Swapping side chains on a minibinder for a stress-response A/B barrel protein

The target is a stress-response A/B barrel domain-containing protein from Ustilaginales.

Target sequence: MPVIHVVSFKYKESVSSQERLELYSQFGTFKTQCLYTDNQPYILGLKSSTENTSPENAGKGFHHIFITTFPSQDHVKYYLDKDPVHLAFVDKVKAALDDVFIYDFDV

Starting binder, the first reference: SKEAEEQKLILLGDYKIALEKIKEYEAGAKKWGVNLDKELAQLKGLAKKLLELIDAKDYDNAEKIATKAAQKRNEIKIKIEEAKAANQ

Modelled complex:
Amino acid sequence: MPVIHVVSFKYKESVSSQERLELYSQFGTFKTQCLYTDNQPYILGLKSSTENTSPENAGKGFHHIFITTFPSQDHVKYYLDKDPVHLAFVDKVKAALDDVFIYDFDV
Amino acid sequence: SKEAEEQKLILLGDYKIALEKIKEYEAGAKKWGVNLDKELAQLKGLAKKLLELIDAKDYDNAEKIATKAAQKRNEIKIKIEEAKAANQ
């Protein structure tokens, strides 16, 4: 069953807009760079935004959102535990974040 | 458009990563004594084509080339790891 993996970043105030945009674009490269054990791209979709346009004003200060579609829970586990592209990004981005939101659901 | 500008930014990120990995893999091939000249030449050709497609605003084909470059990089990485294991 495909999985929707939702992530939102709240950056530290000290992180510049340019650095935020660089991290945003780096996450965007996952669609082409994340390869499964068969050397094939496995991210089915990636939607993202740098802007909350919600009229409710309930984004809680979060700056960026990324919605990634995986083919299965096994692919999500690989992404989180093994994928070297994702693991290197996590090491880089952790220092920039005040908070992170993560929510998964099956579709 | 905003979508086209974001797509360009992401693809330029793919290009930058390709250049960084070429340098890393050239050093790795030299360090572990494995001849990867053909594979590295192919990767450099893909990086050049990626930039040309970005400049032409052909982002759909640029994305396909970025995927091919990522696959080639992984192939090269595996060959370097095999050479390293053979020297240990």

Every structure and binding outcome here comes from computation, not from experiment.

Binder Asp14, in helix 1, rests against target Thr29 and hydrogen-bonds to Thr32 and Gln33. Is binding gained or reduced with p.Asp14Tyr?

Result: Greatly reduced, the prediction says. The mutant cannot be placed reliably on the target. A bulky ring probably fits poorly where a short carboxylate meets polar side chains.

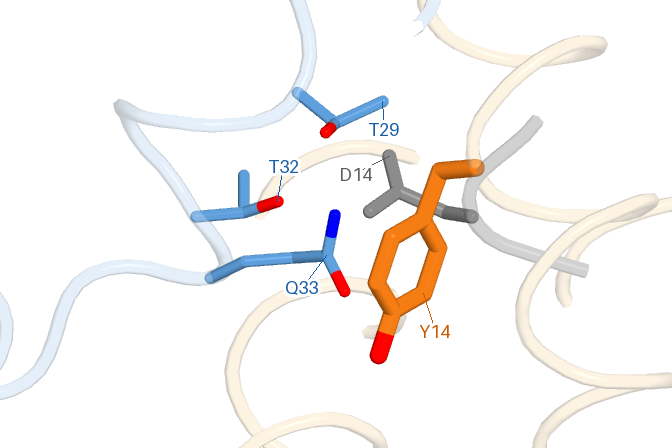
The p.Asp14Tyr swap, with the old side chain gray, the new one orange, and target Thr29, Thr32 and Gln33 blue. These views use one predicted model apiece and draw its polar contacts as dashes; the description keeps to bonds found in a majority of the models.

Binder Gly13 grazes target Thr29, binder Asp14 bonds to target Thr32 and Gln33, and binder Thr67, in helix 3, leans on target Pro41. What happens to binding if we go with p.Gly13Ile, p.Asp14Glu and p.Thr67Asn?

Result: Predicted binding gets weaker. Ile13 meets target Ser25 and Thr29, and Asn67 adds a hydrogen bond to the target's Thr32 backbone. However, Glu14 lacks the bond to target Gln33, and binder Glu6 and Ile17 also lose contacts. Helix 1 may sit less snugly, though no single swap can be blamed.

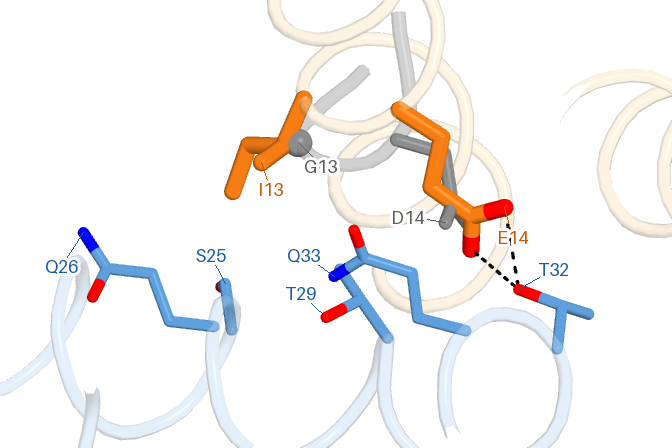
The p.Asp14Glu and p.Gly13Ile swaps beside target Ser25, Thr29, Thr32 and Gln33.

Binder Ala70, in helix 3, lightly brushes target Thr32, Gln33 and Leu35. Does p.Ala70Asn raise, lower or preserve binding?

Result: It lowers predicted binding sharply. Asn70 hydrogen-bonds to the target's Thr32 backbone and lies against Gln33, so the contacts do not explain the loss. Perhaps only a small residue fits comfortably here.

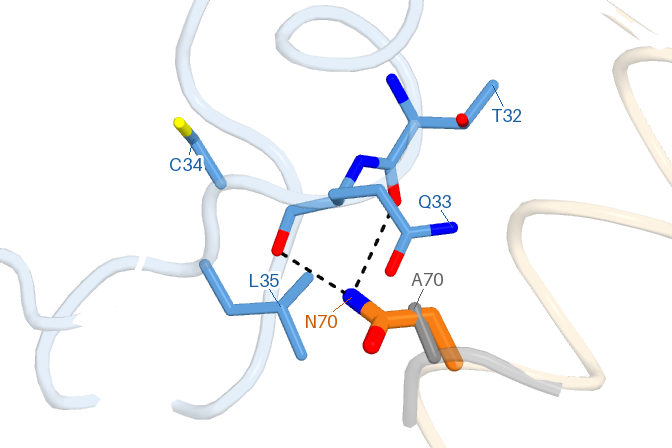
The p.Ala70Asn swap with target Thr32, Gln33, Cys34 and Leu35.

Binder Ile10 lies against target Ser25, Gly28 and Thr29, and binder Ile17 against target Thr29 and Gln33. Binder Asn74 touches target Leu35 and hydrogen-bonds to Asn39. Briefly: what do p.Ile10Tyr, p.Ile17Leu and p.Asn74Ser do to binding?

Result: They severely impair it in the prediction, leaving no dependable bound arrangement. Tyrosine might crowd the target helix, and serine might fall short of the target loop, but their effects cannot be separated.

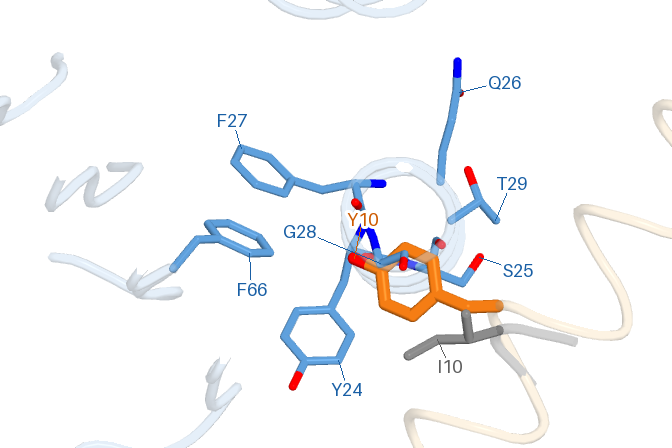
The p.Ile10Tyr swap overlaid on the reference pose, near target Tyr24, Ser25, Gly28 and Thr29.

Binder Gln71, in helix 3, contacts target loop residues Leu35 and Asn39, hydrogen-bonding to the latter's backbone. Is binding gained or reduced with p.Gln71Leu?

Result: Computed binding is much reduced. Leu71 meets target Pro41 instead, while binder Ala66 and Thr67 lose their contacts. Leucine's side chain cannot hydrogen-bond, which probably removes an anchor to the loop.

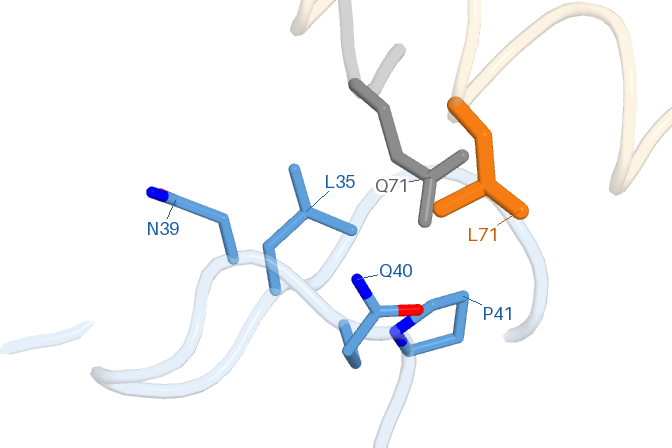
The p.Gln71Leu swap with target Leu35, Asn39, Gln40 and Pro41.

Binder Gln7 in helix 1 and Gly45 in helix 2 have no lasting target contact, while binder Gly13 just reaches target Thr29. What happens to binding with p.Gln7Glu, p.Gly13Lys and p.Gly45Glu?

Result: It is predicted to improve, and this mutant becomes the reference. Lys13 lies across target Ser25, Gln26 and Thr29 and forms a salt bridge with Glu22, although it approaches the target's positive Lys92. Neither new glutamate engages the target steadily. Filling the gap beside glycine is a plausible explanation, but this mutant does not isolate it.

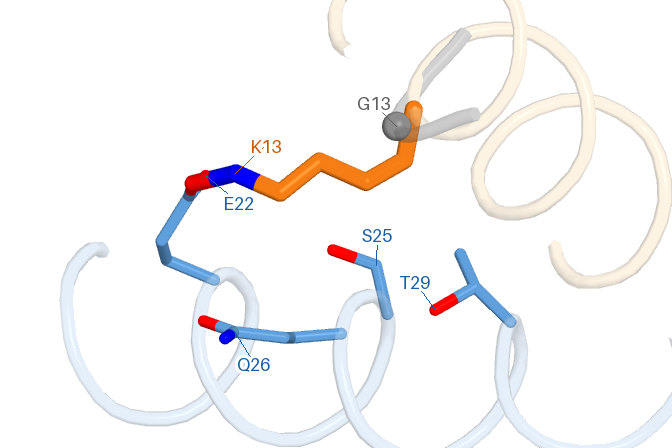
The p.Gly13Lys swap with target Glu22, Ser25, Gln26 and Thr29.

Binder Arg73, in helix 3, hydrogen-bonds to target Gln33. Does p.Arg73Leu raise, lower or preserve binding?

Result: It lowers modelled binding greatly, and the binder's placement becomes uncertain. A branched hydrocarbon may be a poor substitute for a long, charged side chain in these polar surroundings.

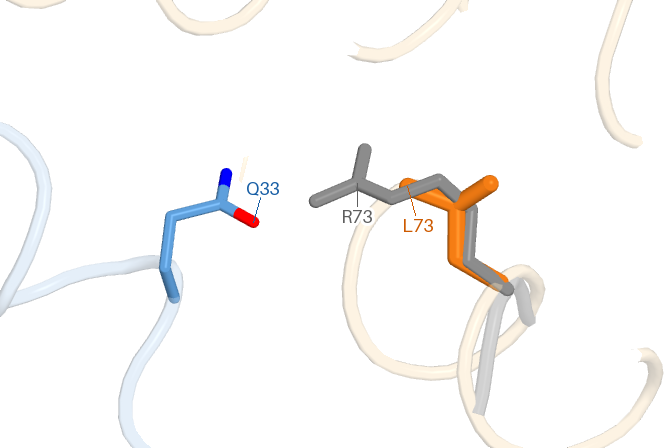
The p.Arg73Leu swap overlaid on the reference pose, beside target Gln33.

Binder Lys13 covers target Ser25, Gln26 and Thr29, pairs with target Glu22 and sits near target Lys92. Briefly: p.Lys13Glu and binding?

Result: Predicted binding improves, and Glu13 joins the reference. It covers the same patch, giving up the salt bridge but also ending the like-charge encounter with target Lys92. Relief of that repulsion may outweigh the lost pairing.

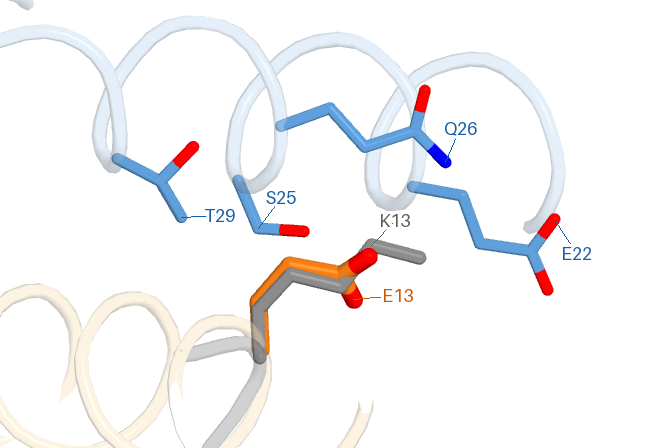
The p.Lys13Glu swap with target Glu22, Ser25, Gln26 and Thr29.

In helix 3, binder Glu63 forms a salt bridge with target Lys31, and binder Ala66 touches target Thr32. Binder Gln71 contacts target Leu35 and bonds to Asn39 and Gln40. Is binding gained or reduced with p.Glu63Lys, p.Ala66Ser and p.Gln71His?

Result: Heavily reduced, by prediction, with no trustworthy model of the complex. Lys63 could repel target Lys31, and histidine may not reproduce glutamine's hydrogen bonds. Each swap's share is unknown.

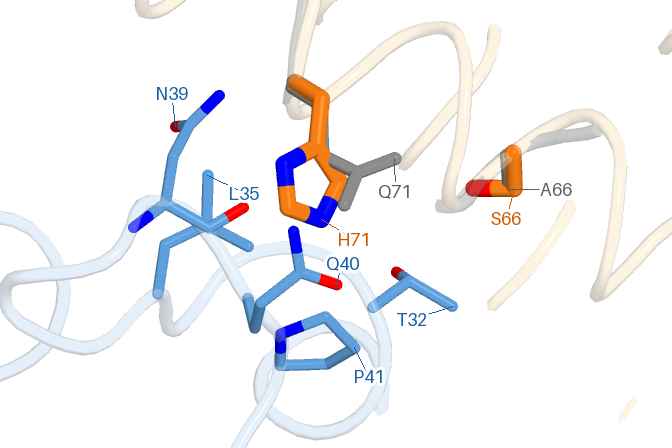
The p.Gln71His and p.Ala66Ser swaps overlaid on the reference pose, with target Thr32, Leu35, Asn39 and Gln40.

In the current reference, binder Arg73 only skims target Gln33. What happens to binding if we go with p.Arg73Lys?

Result: It improves in the computation, and this mutant becomes the reference. Lys73 also makes only glancing contact. Elsewhere, binder Glu6 gains a hydrogen bond to target Thr50, binder Asp14 gains one to target Gln33, and binder Ala70 settles against that glutamine. The slimmer lysine may allow closer seating while keeping the charge that leucine lacks.

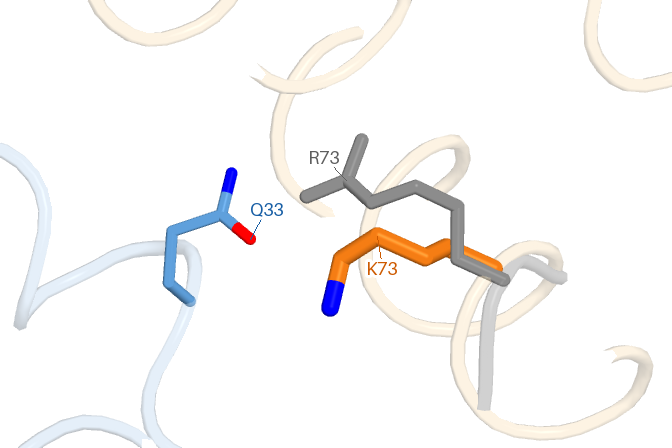
The p.Arg73Lys swap beside target Gln33.

Binder Glu6 hydrogen-bonds to target Tyr24 and Thr50, binder Leu9 touches target Leu21 and Ser25, and binder Ile10 covers target Ser25, Gly28 and Thr29. Do p.Glu6Leu, p.Leu9Trp and p.Ile10Leu raise, lower or preserve binding?

Result: They lower expected binding substantially. Leu6 loses the hydrogen bonds, Trp9 bonds to target Ser25 but leaves Leu21, and Leu10 leaves target Thr29. The backbone of binder Gln71 also loses its bond to target Asn39. Together, these greasy replacements seem to match the target helix less well.

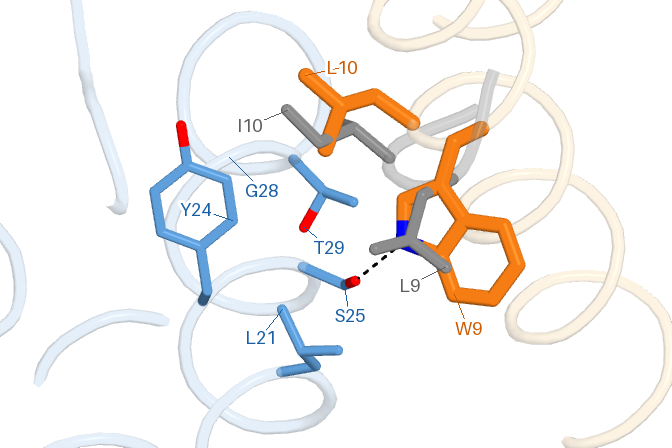
The p.Ile10Leu and p.Leu9Trp swaps with target Leu21, Ser25, Gly28 and Thr29.

Binder Glu6 bonds to target Tyr24 and Thr50, binder Leu9 meets target Leu21 and Ser25, and binder Glu13 spans target Ser25, Gln26 and Thr29. Briefly: how do p.Glu6Gln, p.Leu9Met and p.Glu13Met affect binding?

Result: No real effect is predicted, so the reference stays. Gln6 keeps the bond to target Tyr24, Met9 moves onto that ring, and Met13 covers the same patch as glutamate. Binder Lys16 gains a salt bridge to target Glu22, perhaps offsetting contacts lost by binder Ile10 and Gln71. Position 13 may depend more on surface coverage than on negative charge.

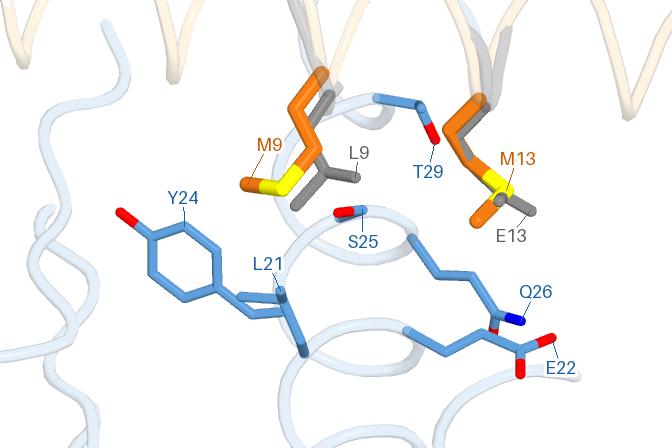
The p.Glu13Met and p.Leu9Met swaps with target Leu21, Glu22, Tyr24, Ser25, Gln26 and Thr29.

Binder Glu6 rests on target Tyr24 and hydrogen-bonds to both it and Thr50. Is binding gained or reduced with p.Glu6Asp?

Result: Neither; predicted binding is about unchanged, and the swap is not kept. The shorter Asp6 holds target Tyr24 but not Thr50. Target Ser25 gains a bond from binder Glu13 and loses touch with binder Ile10. As with glutamine, the bond to target Thr50 appears dispensable.

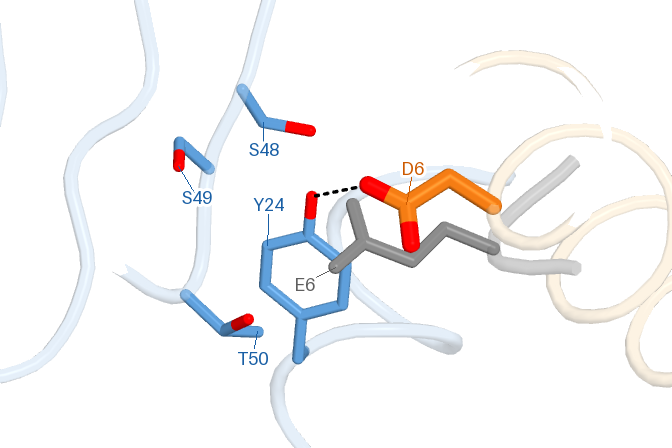
The p.Glu6Asp swap with target Tyr24, Ser48, Ser49 and Thr50.

Binder Ala70 now sits against target Gln33. What happens to binding with p.Ala70Met?

Result: Modelled binding gets much weaker. Met70 reaches target Leu35 as well, but binder Leu9, Ile17 and Gln71 all lose contacts. Taken with the asparagine mutant, this suggests that extra bulk here, polar or not, disturbs the wider fit.

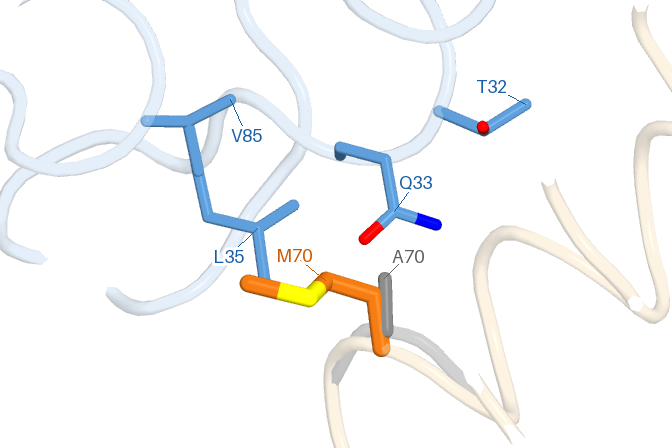
The p.Ala70Met swap with target Thr32, Gln33, Leu35 and Val85.

Binder Thr67 leans on Pro41 in the target loop. Does p.Thr67Gln raise, lower or preserve binding?

Result: It lowers computed binding markedly. Gln67 finds no stable partner and the binder shifts, losing the contact of its Leu9 with target Leu21 and the bond from its Gln71 backbone to target Asn39. Compact threonine probably suits the proline ring better than a long, flexible amide.

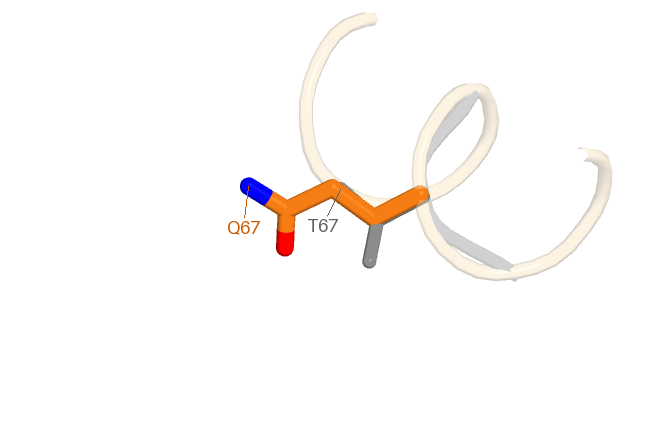
The p.Thr67Gln swap with the reference binder overlaid on the new pose, and no target residue near enough to draw.

Binder Glu13 covers target Ser25, Gln26 and Thr29, binder Glu63 pairs with target Lys31, and binder Ala70 touches target Gln33. Briefly: what do p.Glu13Arg, p.Glu63Gly and p.Ala70Leu mean for binding?

Result: They are predicted to impair it badly, and no convincing placement emerges. Arginine could repel target Lys92, glycine removes a salt-bridging group and may loosen helix 3, and leucine could crowd position 70. Any of these might contribute.

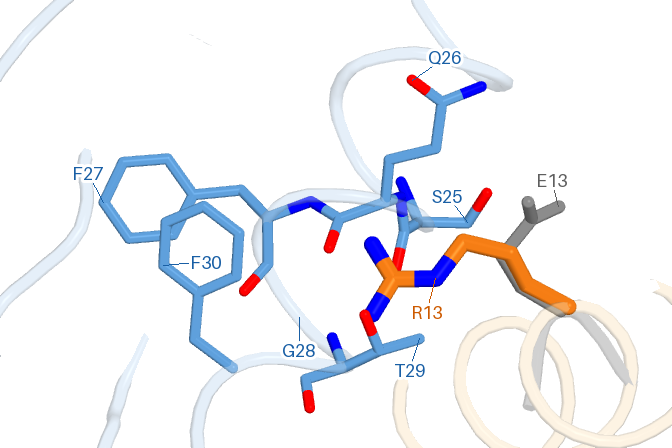
The p.Glu13Arg swap overlaid on the reference pose, near target Ser25, Gln26 and Thr29.

Binder Gln71 touches target Leu35 and hydrogen-bonds with Asn39 and Gln40. Is binding gained or reduced with p.Gln71Glu?

Result: Strongly reduced, in the prediction. Glu71 makes only faint contact with the loop. Glutamate has nearly glutamine's shape but cannot donate a side-chain hydrogen bond, so this mutant and the leucine one both suggest that the amide matters.

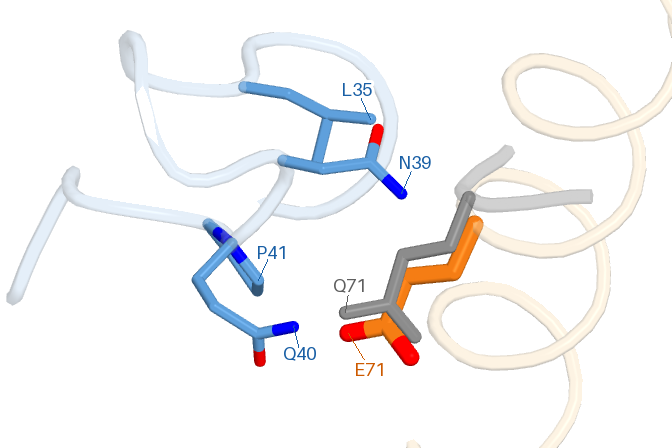
The p.Gln71Glu swap with target Leu35, Asn39, Gln40 and Pro41.

The best design overall carries p.Gln7Glu, p.Gly13Glu, p.Gly45Glu and p.Arg73Lys. It is predicted to bind far better than the start, with a confidently modelled interface.

Final sequence: SKEAEEEKLILLEDYKIALEKIKEYEAGAKKWGVNLDKELAQLKELAKKLLELIDAKDYDNAEKIATKAAQKKNEIKIKIEEAKAANQ

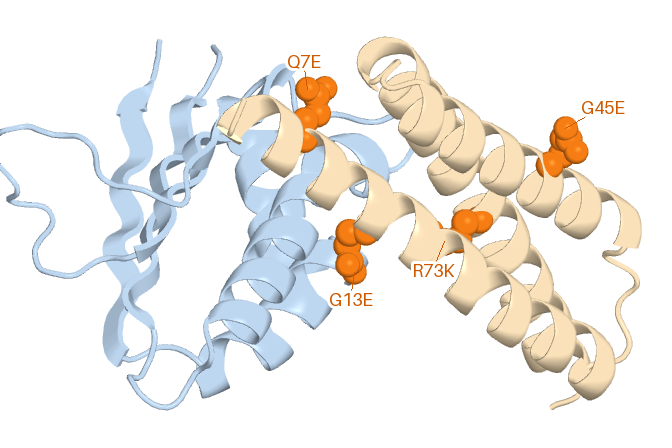
The whole final complex, with the target pale blue, the binder pale orange and side chains that differ from the start as orange spheres.

The predictions favor a binder whose helix 1 follows the target helix from Leu21 to Gln33. Binder Leu9, Ile10 and Ile17 supply nonpolar contact, and Asp14 supplies short-range hydrogen bonds. Position 6 accepts polar side chains that bond to target Tyr24. Position 13 seems to benefit from covering target Ser25, Gln26 and Thr29 without a positive charge. Binder Lys2 and Glu63 form salt bridges with target Glu51 and Lys31, though neither is tested alone.

On helix 3, the predictions favor compact Thr67, small Ala70, the Gln71 amide holding the target loop alongside binder Asn74, and lysine at 73. They argue against an aromatic ring at 14, a long side chain at 67, added bulk at 70, loss of the amide at 71 and leucine at 73. An extra local contact is worth little if the rest of the interface loosens to accommodate it.